The target was a CheC-like protein domain-containing protein from Clostridia.

Target sequence: MDGYVQLDEISMDILKEIGNVGTGNAVTSLSRMMEQPIELDLPSLKVVKYYKMHELLEQPEELQTGILIEVTGQLKGIFLFMLSEAFTKTVINTILGEEERNLTSLDDMECSLISELGNIMCGSYIRALSQLMDMDMDVSVPELCIDMGGAILTYPMSRWVIVSDDILLIENIFHMSGEIFKGRILFLPEQEDLGTMLSRLREQRYG

Starting minibinder sequence: FGEAFLLLLRAFFREVRAEGLSDRQDQAAARLAFLLQYQAERDMDAALAEFRRNVPRFIGDPEARARMYRKIDEFEAAWRQ

Co-folded model of the target and the binder:
Amino acid sequence: MDGYVQLDEISMDILKEIGNVGTGNAVTSLSRMMEQPIELDLPSLKVVKYYKMHELLEQPEELQTGILIEVTGQLKGIFLFMLSEAFTKTVINTILGEEERNLTSLDDMECSLISELGNIMCGSYIRALSQLMDMDMDVSVPELCIDMGGAILTYPMSRWVIVSDDILLIENIFHMSGEIFKGRILFLPEQEDLGTMLSRLREQRYG
Amino acid sequence: FGEAFLLLLRAFFREVRAEGLSDRQDQAAARLAFLLQYQAERDMDAALAEFRRNVPRFIGDPEARARMYRKIDEFEAAWRQ
Repeated sequence: MDGYVQLDEISMDILKEIGNVGTGNAVTSLSRMMEQPIELDLPSLKVVKYYKMHELLEQPEELQTGILIEVTGQLKGIFLFMLSEAFTKTVINTILGEEERNLTSLDDMECSLISELGNIMCGSYIRALSQLMDMDMDVSVPELCIDMGGAILTYPMSRWVIVSDDILLIENIFHMSGEIFKGRILFLPEQEDLGTMLSRLREQRYG
Repeated sequence: FGEAFLLLLRAFFREVRAEGLSDRQDQAAARLAFLLQYQAERDMDAALAEFRRNVPRFIGDPEARARMYRKIDEFEAAWRQ
């Protein structure tokens, strides 16, 4: 395998636009649920070695809430939604009422809430992409993982047999109430579908 | 530690997946892999020792264990050259 598709400037702009549109739609949904504004960082497109995924995090040993959803259909990939511990607790408290929360021992209602949040975020993201690319896509049942952030970022490796050293990902970071509540969306399109995705968007722009 | 260690982790995930374990155990395997990568950057001998110690937690089939231990041994022999 030669590694990832080589990217020109137009392709990079297209992939960043995908991230902006998808994340913007997802964050709007979260902002409504929380009744608070959510700020987006500039999107980043990254090619990382799969064994270096933990380097996306400043402190990969810190507890995070991760929700992994497989994307299928005309575009396949992985949607990974991550929230800091503080962000997770404030989401639960906003919806279920103020209470001391322990993320290492969530009850069924708390788990269901976080999984449903993942569904809403991913659904909003994928709907925006489906409209942008005129492609039909579907999503799996969300898989909840509360662990060190580095461990969560390693989990796609255990679910997929990775045939390439490099992983292309679209990363969007968002914040609520300044830096206290930090969240992250990662979209990892399958390498085989990347060319089709780029062709669709080029045709829409030029053709 | 390079590409050889990554191939070793791939082999581990293939054996774990063949066991058909629960999601919780798959998550635990991912956690181990993360910690092994983190430790291997600092002390490969310690990482390999920890890897060997944890193989039975995830791989129950004796033939699969033997395959996994053999791959760890082969990696270690190559790395020491």

All structures and effects on binding described here were predicted by computer, not measured in a laboratory.

The binder mutation Arg31Tyr underperformed the starting design in silico, so the start remained the current lead. It replaced a positive side chain on helix 2 with an aromatic one. Neither design could be placed reliably on the target, leaving no contacts to explain the difference.

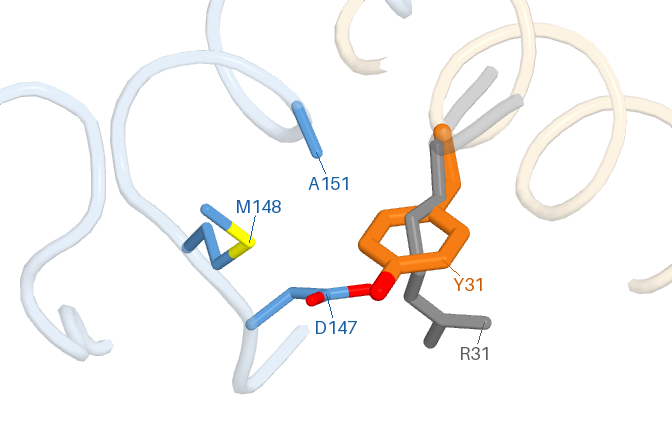
Arg31Tyr is shown with the old side chain in gray, the new one in orange, and target Asp147, Met148 and Ala151 in blue. In every panel, a dashed line is a polar contact in that particular model; only those that persist from model to model count as bonds in the text.

Tyr38Arg, also on helix 2, came out far ahead in the prediction and became the current lead. The binder now took up a well-defined position, with Arg38 forming a salt bridge to Glu61 in a target loop. Arginine offers a positive charge that tyrosine lacks, and this pairing probably helped anchor the helix.

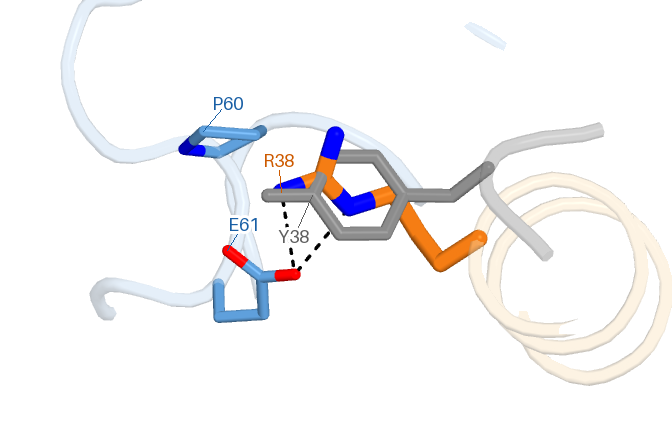
Tyr38Arg is shown beside target Pro60 and Glu61.

Glu3Asp/Ala30Gln was a far poorer predicted binder and was dropped. In the current lead, Glu3 on helix 1 rested against target Tyr51, and Ala30 on helix 2 against target Thr154 and Tyr155. The mutant had no dependable placement. Glutamine may have been too large for the space alanine occupied against the target helix, although the shorter side chain at position 3 could also have contributed.

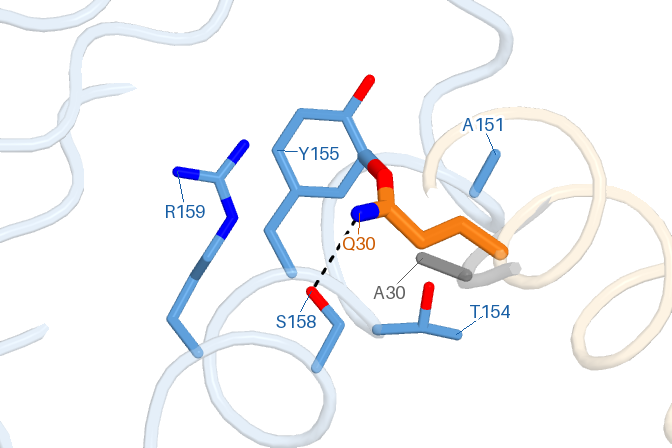
Ala30Gln is shown with target Ala151, Thr154, Tyr155, Ser158 and Arg159.

Asp23Glu came out level with the current lead and was not kept. On helix 2, Asp23 had formed a salt bridge with target Arg159 while lying near the like charge of target Glu143. The longer glutamate lost the bridge and touched Glu143, still placing two negative charges together. The bridge therefore seemed to contribute little.

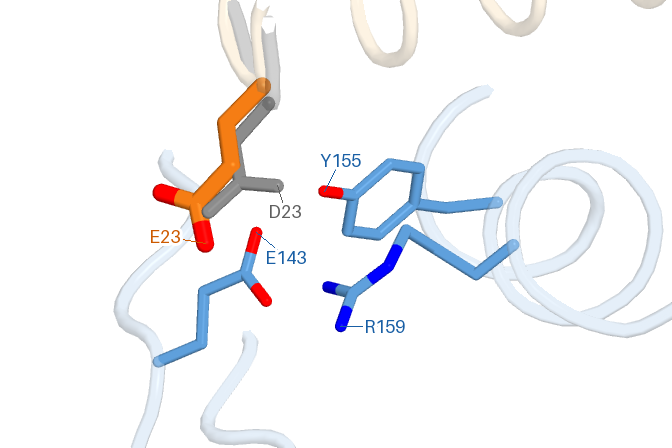
Asp23Glu is shown near target Glu143, Tyr155 and Arg159.

Glu3Val/Phe34Asn underperformed by a wide margin in silico and was discarded. Glu3 had touched target Tyr51, while Phe34 on helix 2 had nestled among target Pro60, Glu61, Met148, Gly150 and Ala151. The mutant no longer docked convincingly. A small, polar asparagine would cover that largely nonpolar patch poorly, making it the likelier cause, though the two mutations were not separated.

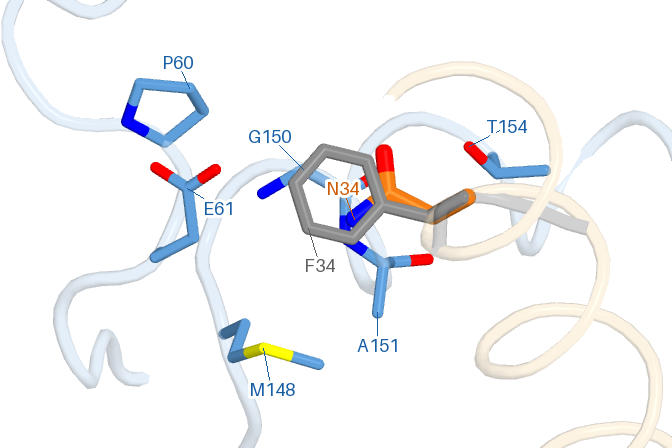
Phe34Asn is overlaid on the earlier design's pose, with target Pro60, Glu61, Met148, Gly150, Ala151 and Thr154.

With Phe13Leu/Asp23Pro, predicted binding was about unchanged, and the current lead stayed. Phe13 on helix 1 had contacted target Thr154, Met157 and Ser158, whereas leucine reached only Met157. Pro23 gave up the bridge to target Arg159 and the charge opposing Glu143, merely grazing Glu143 and Tyr155. Elsewhere, binder Glu3 gained a hydrogen bond to target Tyr51, and binder Arg10 met target Tyr50 and Ile162. Binder Arg17 and Asp26 lost hydrogen bonds, and Leu6 lost touch with target Met157. These gains and losses may have balanced.

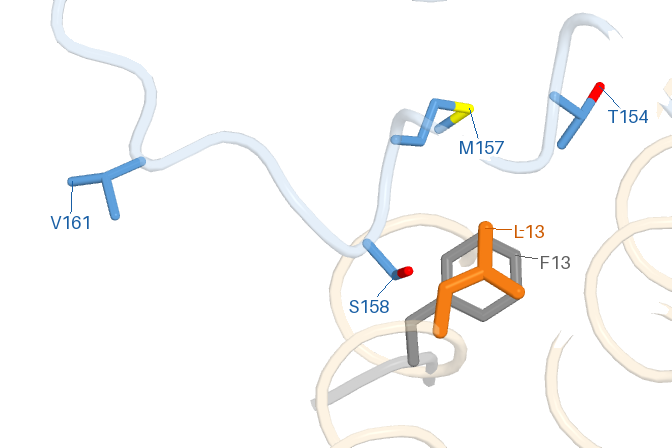
Phe13Leu is shown with target Thr154, Met157, Ser158 and Val161.

Glu3Leu/Phe13Val roughly matched the current lead in silico and was not carried forward. Leu3 lay against target Tyr51 as glutamate had, suggesting that this contact needed no charge. Val13 kept target Met157 and Ser158 but lost Thr154. Binder Arg17 and Asp26 again lost hydrogen bonds, while Arg10, Arg17 and Asp23 made new packing contacts. In this setting, a smaller hydrophobic residue appeared sufficient at position 13.

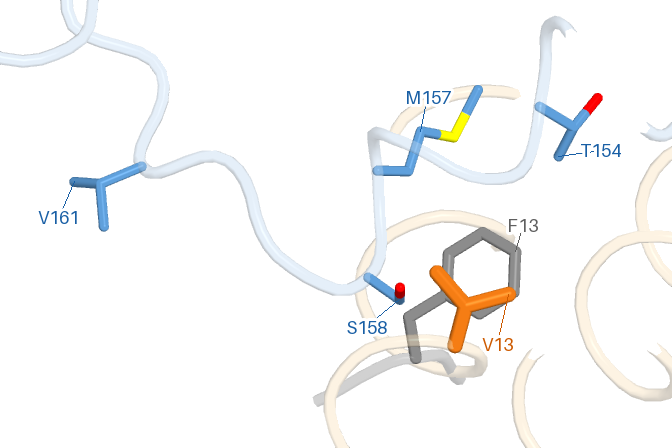
Phe13Val is shown with target Thr154, Met157, Ser158 and Val161.

Arg31Gly/Arg38Gln fell far behind in the prediction and was dropped. Arg31 had formed a salt bridge with target Asp147 and lain along Met148 and Ala151, while Arg38 had paired with target Glu61. With both positive charges gone, the binder found no clear position. Lost charge pairing was a plausible cause, and glycine may also have loosened helix 2, but each mutation's share was unknown.

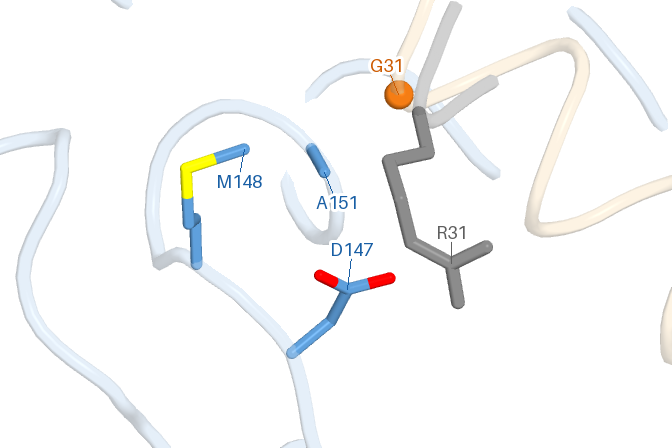
Arg31Gly is shown beside target Asp147, Met148 and Ala151.

Glu19Gln made no real difference to predicted binding and was not retained. Neither side chain at this helix 1 position made a lasting contact with the target, which probably explained why removing the charge mattered so little.

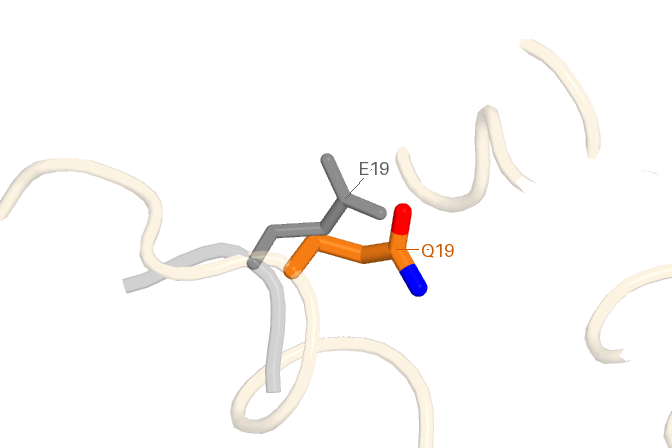
Glu19Gln is shown with no target residue near enough to draw.

Asp23Ile performed on a par with the current lead in silico and was also left behind. Isoleucine touched target Glu143 without charge repulsion but could not bridge to Arg159. Binder Leu6 and Arg10 lost contact with target Met157 and engaged target Tyr50 and the Ile162 backbone, respectively, while binder Gln27 hydrogen bonded to the backbone of target Leu144. Together with the glutamate and proline mutants, this suggested that position 23 was permissive.

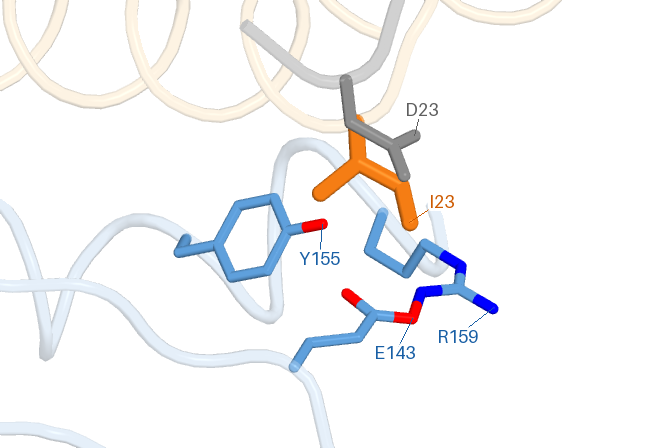
Asp23Ile is shown near target Glu143, Tyr155 and Arg159.

Leu6Phe/Leu7Tyr was a better predicted binder and became the current lead, retaining Arg38. On helix 1, Leu6 had contacted target Tyr51 and Met157, and phenylalanine added Tyr50. Leu7 had lacked a steady partner, whereas tyrosine brushed target Asp165. Binder Asp23 lost its bridge to target Arg159. An aromatic ring plausibly suited the two target tyrosines, but the gain could be assigned only to the pair of mutations.

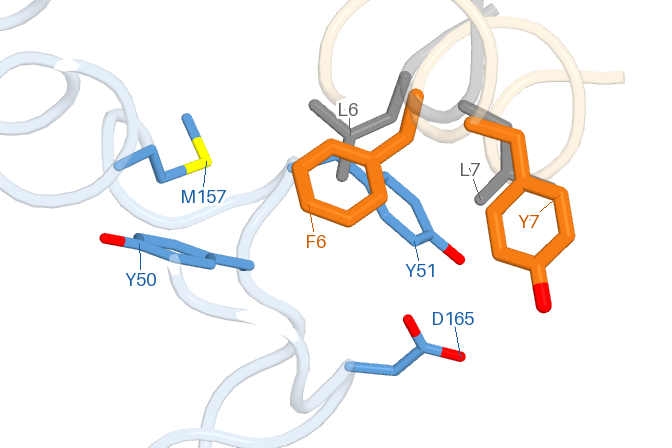
Leu6Phe/Leu7Tyr is shown with target Tyr50, Tyr51, Met157 and Asp165.

Tyr7Arg/Phe34Ile greatly underperformed the current lead in silico and was discarded. Tyr7 had made only a glancing contact with target Asp165, but Phe34 had engaged target His54, Pro60, Glu61, Met148, Gly150 and Ala151. The mutant's placement was uncertain. Isoleucine is hydrophobic, yet its short, branched shape may not have filled the space of a flat ring. An effect of Arg7 could not be excluded.

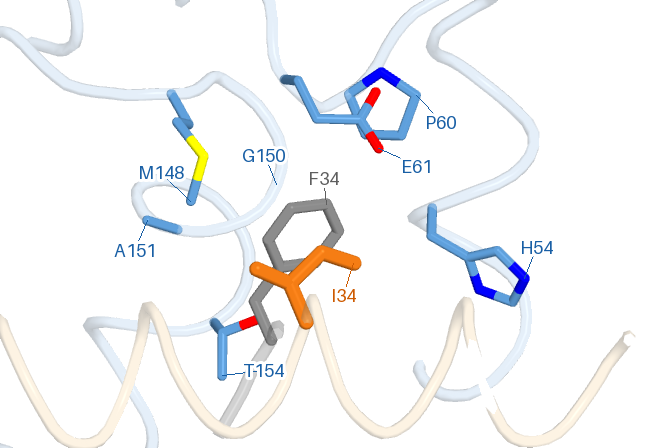
Phe34Ile is shown among target His54, Pro60, Glu61, Met148, Gly150, Ala151 and Thr154.

Arg10Trp/Phe34Leu came out far behind in the prediction, leaving the current lead in place. Arg10 on helix 1 had formed a salt bridge with target Asp165, and had both touched target Val163 and hydrogen bonded to its backbone. Tryptophan removed that charge, while leucine removed the ring from the patch around target Met148. Either could have accounted for the mutant's lack of a settled position.

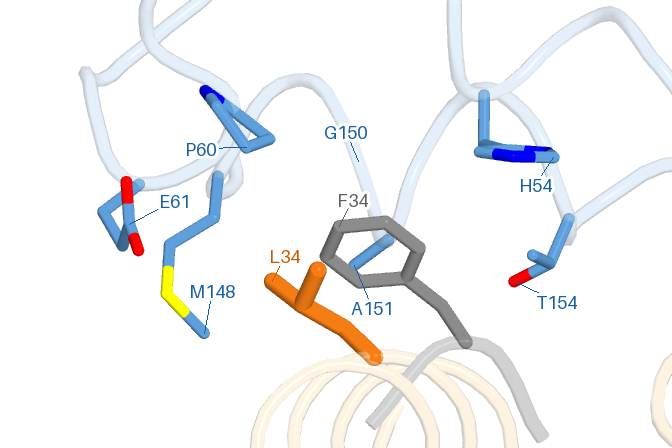
Phe34Leu is shown among target His54, Pro60, Glu61, Met148, Gly150, Ala151 and Thr154.

Arg17Glu gave a poorer predicted binder and was not kept. Both side chains at this helix 1 position lay against Val161 in a target loop, so the contacts did not explain the result. One possibility was that glutamate could not donate the hydrogen bonds to the target backbone that arginine made in some other designs.

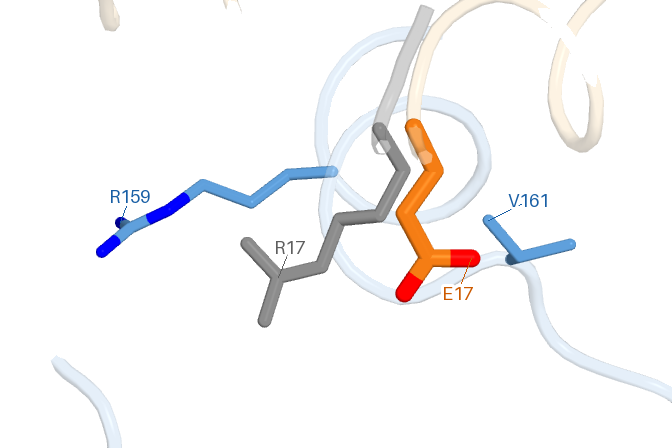
Arg17Glu is shown beside target Arg159 and Val161.

Asp26Leu outperformed the current lead in silico and replaced it. On helix 2, Asp26 had touched target Tyr155, whereas leucine lay against target Ser158 and Arg159. The hydrogen bond from the binder backbone to Ser158 persisted. Leucine may have fitted the nonpolar stretch of the Arg159 side chain while avoiding the cost of partly burying a charge.

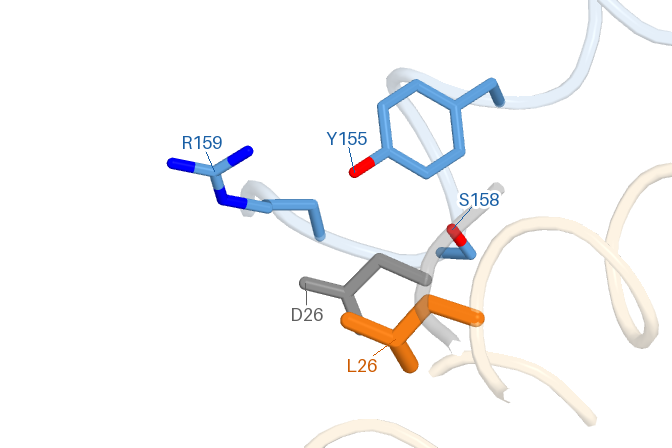
Asp26Leu is shown with target Tyr155, Ser158 and Arg159.

The best design overall carried Leu6Phe/Leu7Tyr/Asp26Leu/Tyr38Arg. It was a far better predicted binder than the start, with a confidently modelled interface.

Final sequence: FGEAFFYLLRAFFREVRAEGLSDRQLQAAARLAFLLQRQAERDMDAALAEFRRNVPRFIGDPEARARMYRKIDEFEAAWRQ

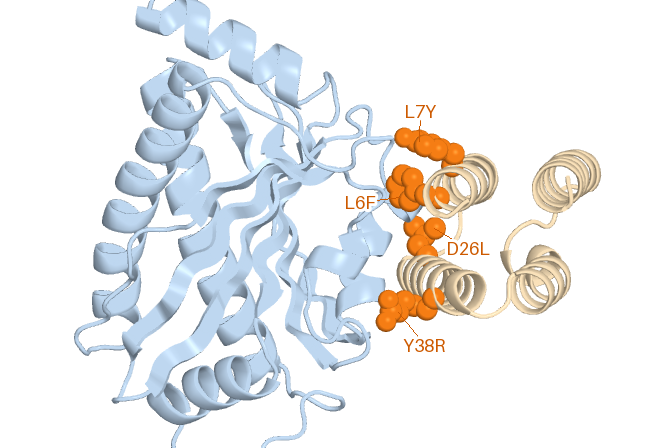
The whole final complex is shown with the target in pale blue, the binder in pale orange, and the side chains of Leu6Phe/Leu7Tyr/Asp26Leu/Tyr38Arg as orange spheres.

On binder helix 2, the predictions favored an aromatic ring flanked by positive charges: Phe34 on the patch around target Pro60 and Met148, Arg38 paired with target Glu61, and Arg31 paired with target Asp147. They also favored leucine over aspartate at position 26, and probably a small residue at 30. On helix 1, they favored Phe6 and Tyr7 together, with Phe6 against target Tyr50, Tyr51 and Met157. In the final complex, binder Tyr7 hydrogen bonded to target Asp165, binder Arg10 formed a salt bridge with that same residue, and binder Arg17 hydrogen bonded to the backbone of target Met157 and Trp160.

Binder positions 19 and 23 tolerated change, and position 13 accepted smaller hydrophobic residues. The predictions argued against glutamate at 17 and tyrosine at 31 or 38. On the less direct evidence of double mutants, they also argued against replacing Phe34, enlarging Ala30, or removing the arginines that faced the target's acidic residues.